# Editing a minibinder against a DUF5615 domain-containing protein

The target was a bacterial DUF5615 domain-containing protein, possibly represented by a single domain. Its binding site comprised the helical residues His38, Glu42, Tyr59 to Lys61 and Ala63 to Leu65, together with Gly66 and Pro102 to Leu104 in loops and Phe106 on a strand.

Target sequence: MKLLFDENLSPKLVAALIDAFPGSAHVDRIGLGGESDHAVWEYAKHHGYTLVSKDSDFYDKSALLGYPPKVIWIRRGNCSNRHIQLLLRNKVDGIREFHDNPELSFLQIL

Starting binder sequence: MKDFLRRLLKGLGLSSRQDVEDALVKDPFAIHAYYARENGKSKLEPGDYKEIARLAHEVIDEKLKEMQ

The 68-residue binder met this site with its second and third helices. All structures were predicted, and the binding outcomes were computed from them rather than measured. Each step edited the binder and compared the variant with the baseline, the best design up to that point.

## Helices 2 and 3 along the target's leucines

Step 1 tried Leu24Asn+Ile52Leu, and modelled binding dropped sharply. The binder's Leu24 (helix 2) had grazed target Leu64, and Ile52 (helix 3) had grazed target Ala63 and Leu64. The variant could not be placed reliably on the target. Such light contacts explained little, though both side chains may have supported the binder's own fold.

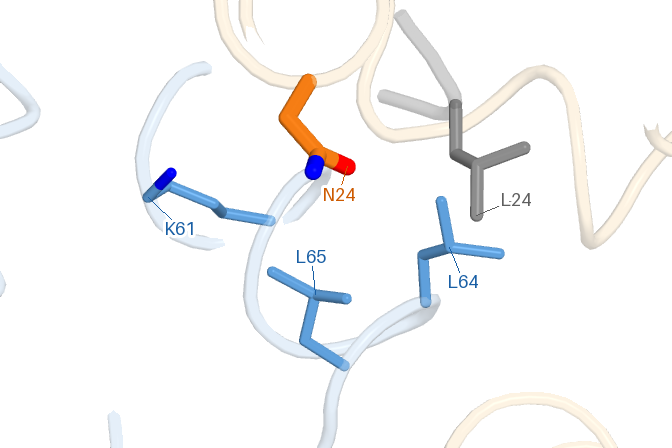
Leu24Asn overlaid on the earlier pose near target Lys61, Leu64 and Leu65, with the old side chain gray, the new one orange and target residues blue. Each close-up shows one of several predicted models, with close polar atoms joined by dashes; some don't hold up in repeat predictions, and the text doesn't count them.

In step 2, the Gln18Leu+His57Lys variant was expected to bind far more weakly than the baseline. Gln18 (helix 2) had rested against target His38, while His57 (helix 3) had packed against target Leu65 and hydrogen-bonded to its backbone. No dependable pose emerged. A flexible lysine may have substituted poorly for the ring, but the edits were not separated.

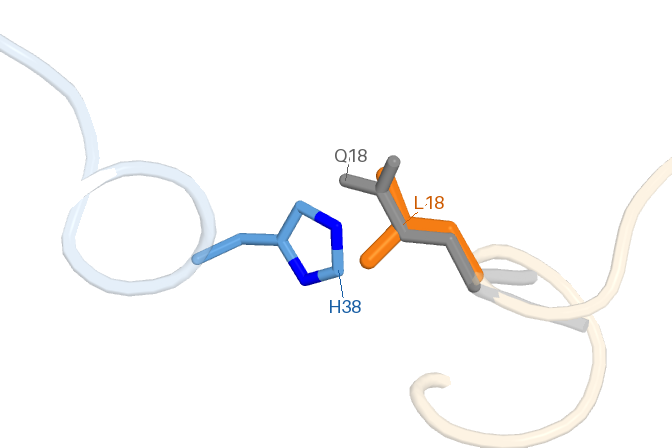
Gln18Leu overlaid on the earlier pose beside target His38.

Step 3, Glu21Val+Ile60Leu, made the binder a much worse predicted partner. Glu21 (helix 2) had lain against target Leu65, close to the like charge of target Glu42, and Ile60 (helix 3) had only brushed that leucine. Although valine removed the potential repulsion, the complex could not be modelled with confidence.

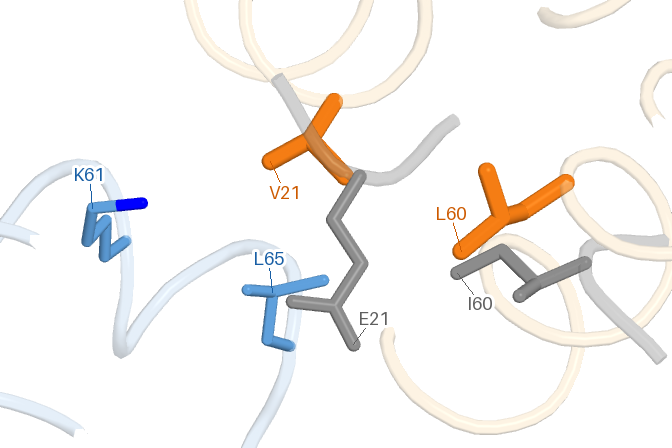
Glu21Val+Ile60Leu with target Lys61 and Leu65.

Step 4 tried Glu21Gly+Lys50Pro, and computed binding fell steeply. Lys50 (helix 3) had packed against target Glu103 and formed a salt bridge with it. The variant lacked a reliable pose. Glycine and proline both tend to destabilize helices, so damage to the fold was as plausible as loss of the contacts.

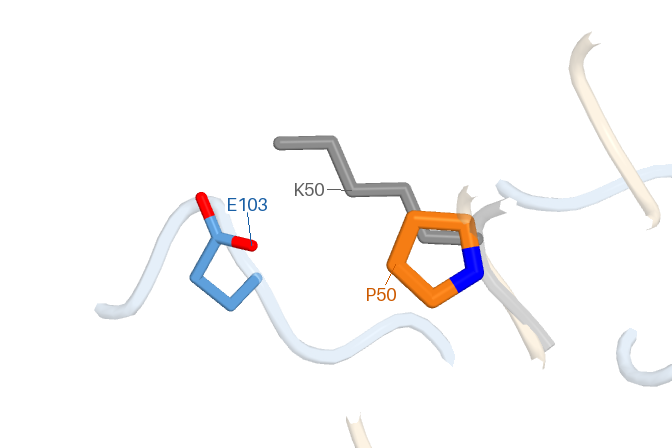
Lys50Pro overlaid on the earlier pose beside target Glu103.

In step 5, Glu21Tyr+Lys50Ser was predicted to bind much less tightly. Its placement was again uncertain. Serine could not reproduce the charge pairing with target Glu103, and tyrosine added bulk beside target Leu65; either could have been responsible.

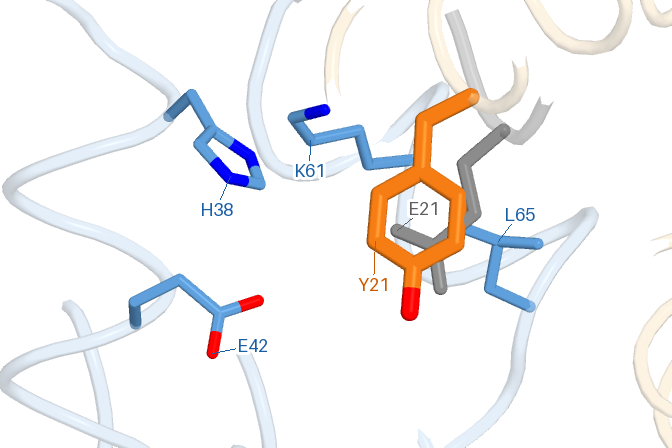
Glu21Tyr with target His38, Glu42, Lys61 and Leu65.

Step 6, Ala53Tyr alone, made predicted binding far worse. The methyl group of Ala53 (helix 3) had sat against target Leu65, and tyrosine left no trustworthy pose. This suggested that the helix approached the target too closely here to admit an aromatic ring.

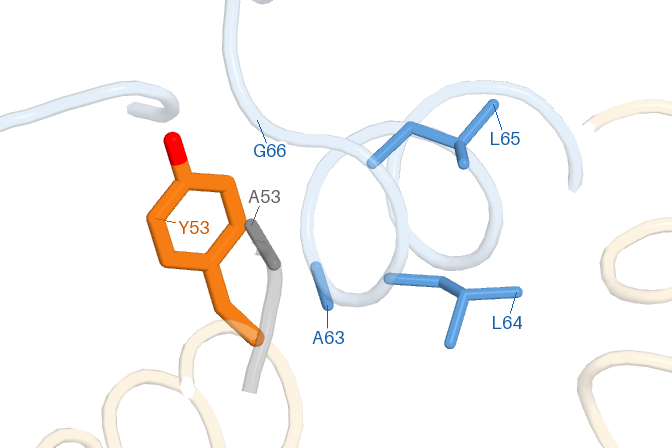
Ala53Tyr with target Ala63, Leu64, Leu65 and Gly66.

## The contact at target Ala63

Step 7 tried Gly13Lys+His32Met, and modelled binding rose. Position 13, in a binder loop, made no lasting target contact as either residue. His32 (helix 2) had packed against target Ala63 and hydrogen-bonded to its backbone, whereas methionine only skimmed Ala63 and Leu64. The binder's Pro28 gained contact with target Leu64. These changes did not clearly explain the improvement or assign it to one edit. The variant became the baseline.

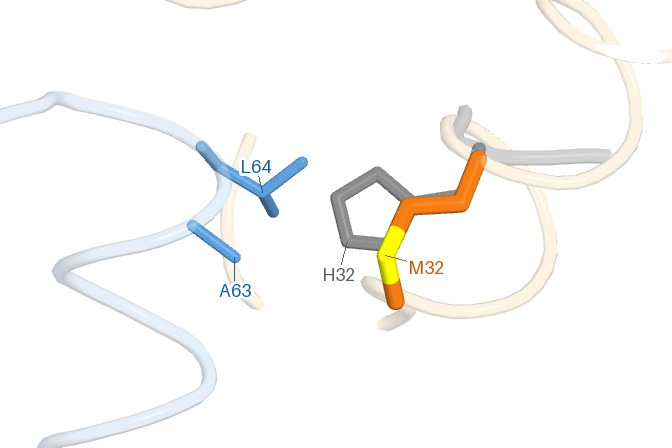
His32Met with target Ala63 and Leu64.

In step 8, Gln18Glu+Met32His was expected to bind more tightly than that baseline, and both edits were carried forward. Glu18 lay against target His38 as glutamine had, and the returning His32 recovered its packing and backbone hydrogen bond at target Ala63. Target Leu64 gained contact with the binder's Ala56 and lost it with Pro28. The restored bond or an acid beside histidine could have helped. The baseline now differed from the start only by Gly13Lys+Gln18Glu.

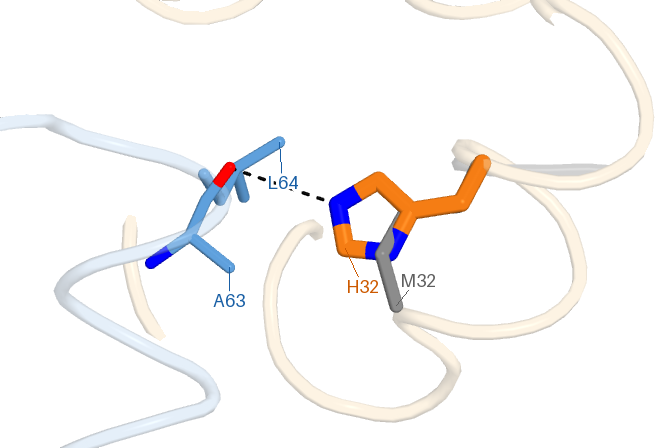
Met32His with target Ala63 and Leu64.

## Helix 3 and the acidic residues of helix 2

Step 9, Ala53Tyr+His57Leu, made modelled binding much worse. Both original residues had contacted target Leu65, and leucine could not supply the histidine's hydrogen bond. No reliable complex was obtained. Ala53Tyr alone had done the same to the starting design, so the effect of His57Leu remained unknown.

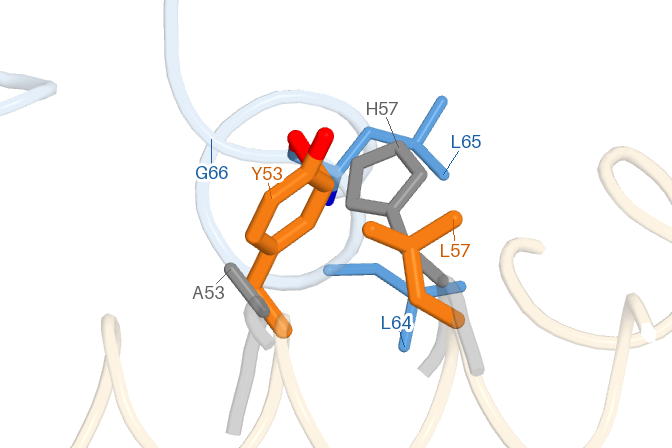
Ala53Tyr+His57Leu with target Leu64, Leu65 and Gly66.

Step 10 tried Glu18Asp+Lys50Asp, and predicted binding dropped greatly, leaving the pose unresolved. The first edit shortened the side chain that reached target His38. The second put an acid opposite target Glu103, plausibly turning attraction into repulsion, although that effect was not isolated.

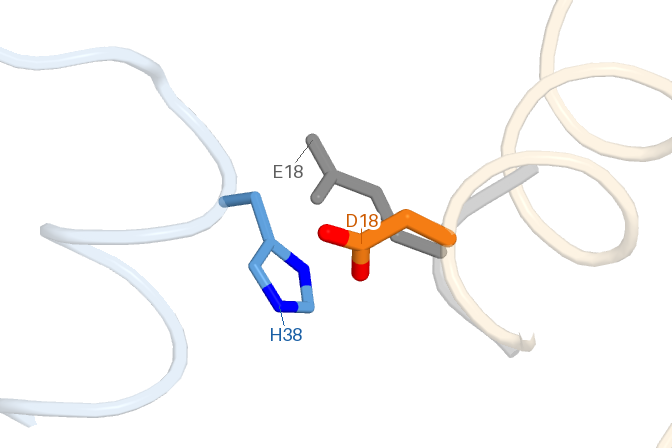
Glu18Asp overlaid on the earlier pose beside target His38.

In step 11, Glu21Pro+Tyr49Phe was expected to bind far more weakly. In this baseline Glu21 had also formed a salt bridge with target Lys61, while Tyr49 (helix 3) had packed against target Ala63 and Phe106. The variant had no credible pose. Proline in helix 2 seemed more disruptive than removing a hydroxyl, but the pair could not establish this.

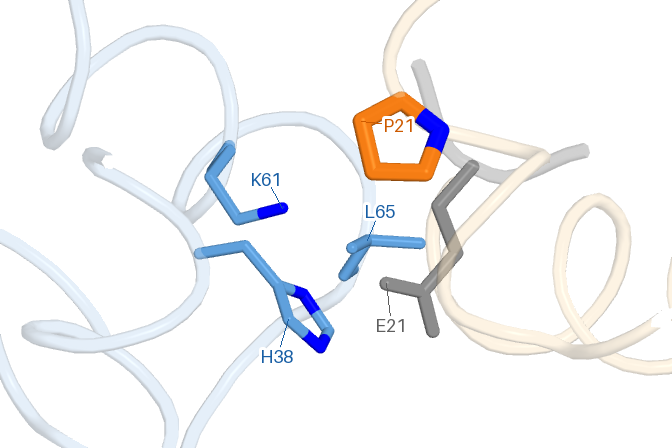
Glu21Pro overlaid on the earlier pose near target His38, Lys61 and Leu65.

Step 12, Glu21Asn alone, made predicted binding worse. Asparagine still touched target Leu65 and avoided the like charge at target Glu42, but it lost the salt bridge to target Lys61. The long, acidic side chain apparently contributed more than any repulsion cost.

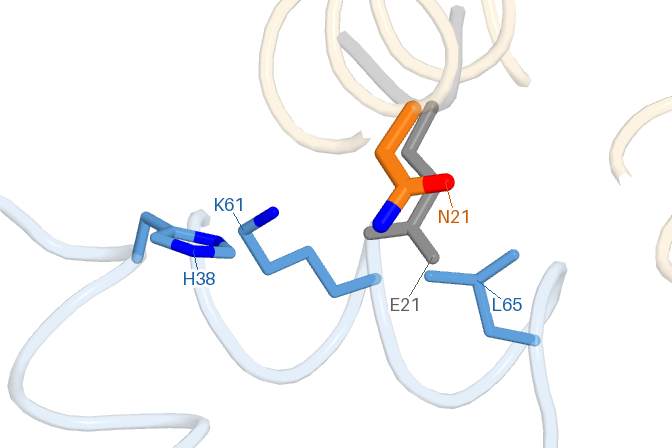
Glu21Asn with target His38, Lys61 and Leu65.

## The face toward target Asp60 and Leu64

Step 13 tried Pro28His+His32Tyr, and computed binding fell markedly. Histidine at position 28 (helix 2) kept proline's contact with target Asp60. Tyr32 still packed against target Ala63, but hydrogen-bonded to the backbone of Leu64 instead. The binder's Val25 gained contact with target Leu65, and Ala56 lost target Leu64. Two larger rings may have fitted poorly, though the contacts did not account for so large a drop.

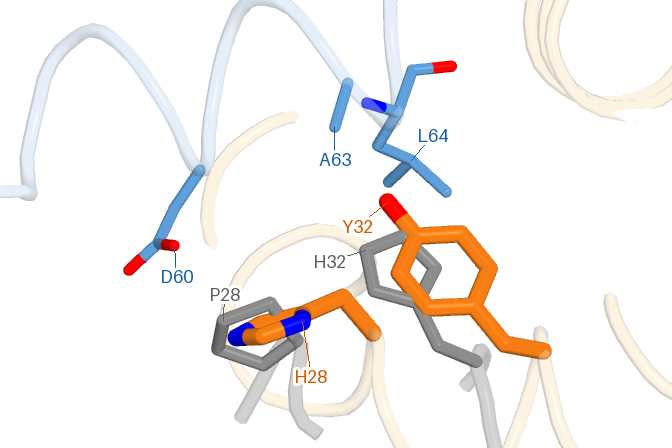
Pro28His+His32Tyr with target Asp60, Ala63 and Leu64.

In step 14, Glu18Arg+Ala53Pro was predicted to bind much more weakly. Arg18 stayed against target His38, Pro53 touched target Leu64, Leu65 and Gly66, and the binder's Val25 reached Leu65. However, the Glu21 salt bridge to target Lys61, the Val25 contact with target Asp60 and the His32 hydrogen bond to target Ala63 all disappeared. Proline may have distorted helix 3 or crowded the site, but the charge reversal could also have contributed.

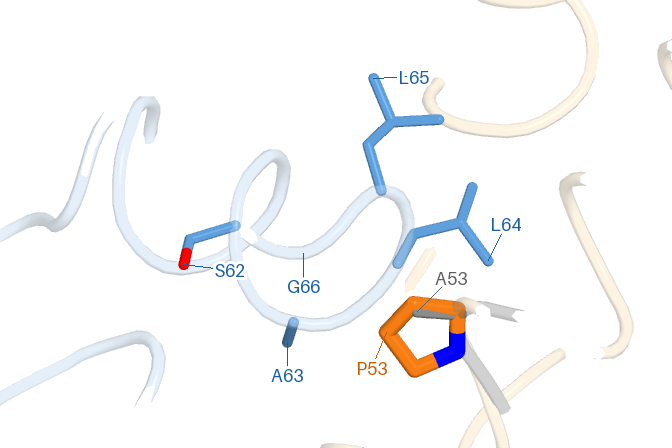
Ala53Pro with target Ser62, Ala63, Leu64, Leu65 and Gly66.

Step 15, Val25Ile+Ile31Ser, made modelled binding far worse. In helix 2, Val25 had nestled against target Asp60, Lys61 and Leu64, and Ile31 against Leu64. The binder shifted, neither replacement held a stable contact, and Ala56 and His57 lost their packing against target Leu64 and Leu65, respectively. Extra bulk at position 25 or lost hydrophobic surface at position 31 could have unseated it.

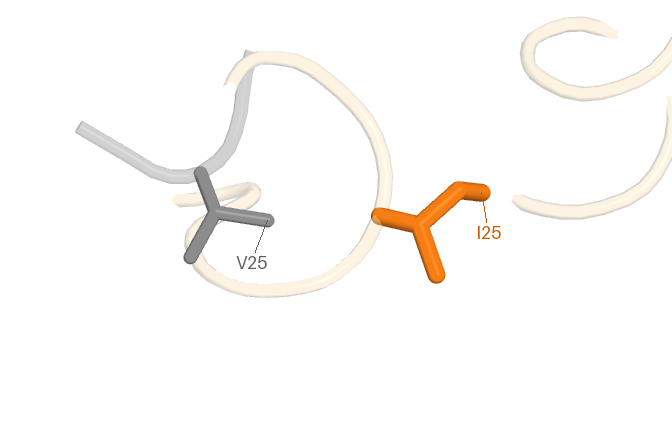
Val25Ile with the old binder overlaid on the new pose and no target residue near enough to draw.

Step 16 tried Pro28Lys, and predicted binding rose. Lysine kept the packing against target Asp60 and added a salt bridge to it. The binder's Val25 gained target Leu65, while Glu21 lost its bridge to target Lys61 and Ala56 lost target Leu64. The new charge pair was the likeliest explanation, although removing proline could also have affected the helix. This variant became the baseline.

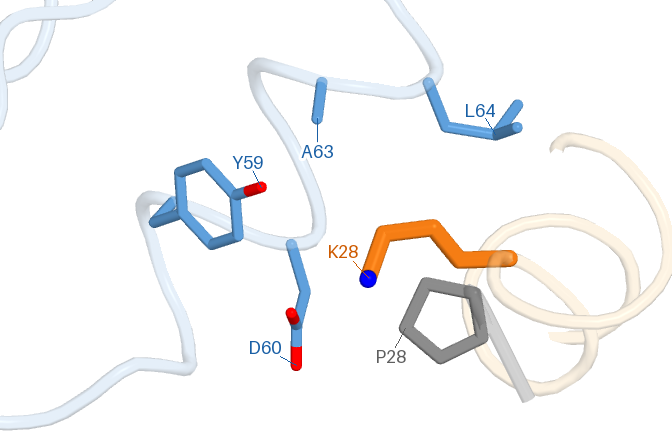
Pro28Lys with target Tyr59, Asp60, Ala63 and Leu64.

## Around target Lys61 and Leu65

In step 17, Asp22Phe was expected to bind about as tightly as the baseline, and it was not adopted. Asp22 (helix 2) had formed a salt bridge with target Lys61, whereas phenylalanine made no persistent contact. That bridge appeared to add little, perhaps because it was exposed to solvent.

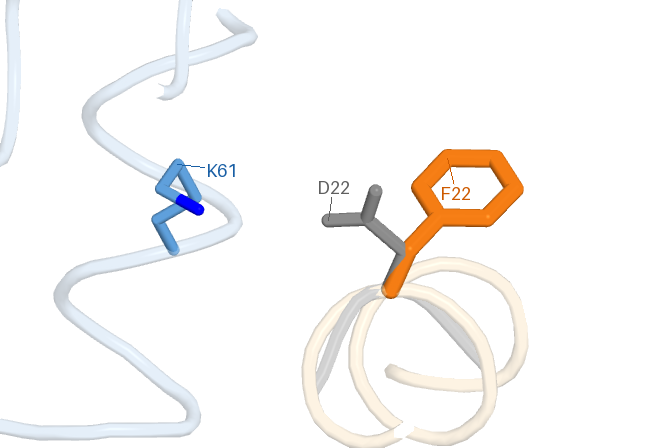
Asp22Phe beside target Lys61.

Step 18, Glu21Leu, made computed binding worse. Leucine retained contact with target Leu65 and removed the like charge near target Glu42. The binder's Arg17 formed a salt bridge with that glutamate but also approached the positive target Lys45. Because this baseline lacked the Glu21 bridge to target Lys61, that bridge alone could not explain the preference for glutamate. Its length or broader electrostatic effect may have mattered.

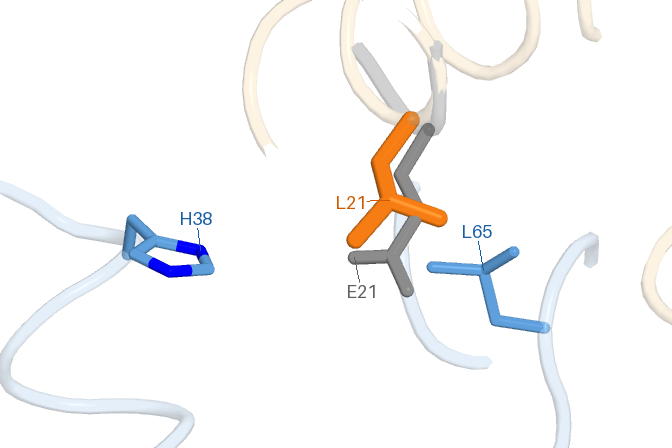
Glu21Leu with target His38 and Leu65.

Step 19 tried Val25Phe+His57Tyr, and modelled binding dropped sharply. Phe25 kept valine's contacts with target Asp60 and Leu64 but lost Lys61 and Leu65. Tyr57 only grazed target Leu65 and lacked the backbone hydrogen bond. The larger rings probably hindered close approach, though their separate effects were unknown.

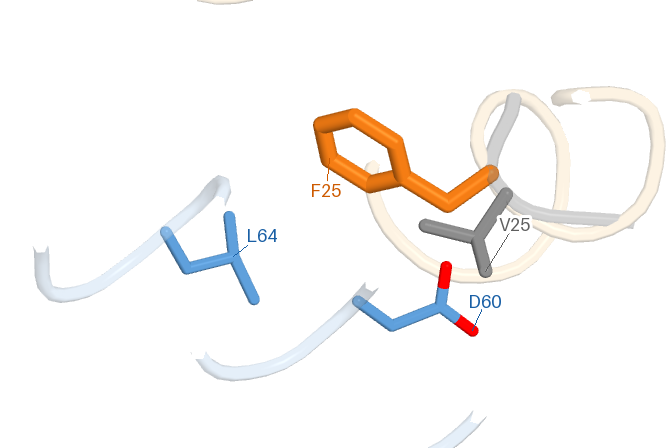
Val25Phe near target Asp60 and Leu64, with the old binder overlaid on the new pose.

## What the target wants from a binder

The best design was the step 16 variant, carrying Gly13Lys+Gln18Glu+Pro28Lys. Its interface was modelled with confidence, and it was predicted to bind far better than the starting design.

Final binder sequence: MKDFLRRLLKGLKLSSREDVEDALVKDKFAIHAYYARENGKSKLEPGDYKEIARLAHEVIDEKLKEMQ

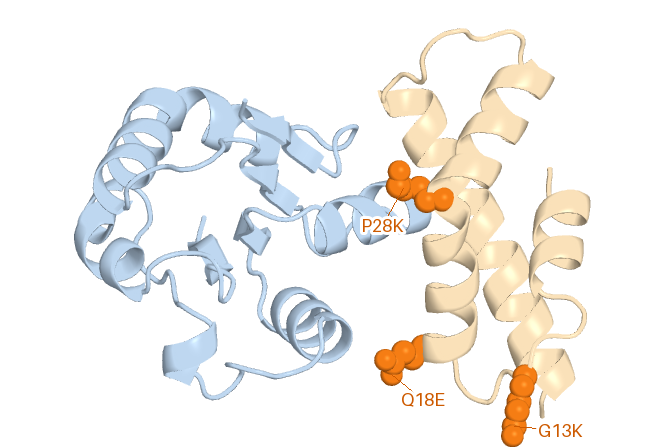
The final complex, with the target pale blue, the binder pale orange and side chains that differ from the start as orange spheres.

The predictions favored a close fit around target Ala63, Leu64 and Leu65. On the binder, this came from compact Val25 and Ala53, hydrophobic Ile31, and His32 and His57, which hydrogen-bonded to the target backbone. Tyr49 covered target Ala63 and Phe106, and Pro46 met target Leu104. Around this patch, the favored design placed Lys28 opposite target Asp60, Lys50 opposite target Glu103, Glu18 against target His38 and Glu21 against target Leu65.

Single edits gave the firmest support, favoring lysine over proline at binder position 28, glutamate over asparagine or leucine at 21, and alanine over tyrosine at 53. Asp22 appeared dispensable, and the individual contributions of Lys13 and Glu18 remained unresolved. Paired edits suggested, less firmly, avoiding larger side chains at 25, replacement of Ile31, Lys50 or His57, and new prolines or glycines in the contacting helices.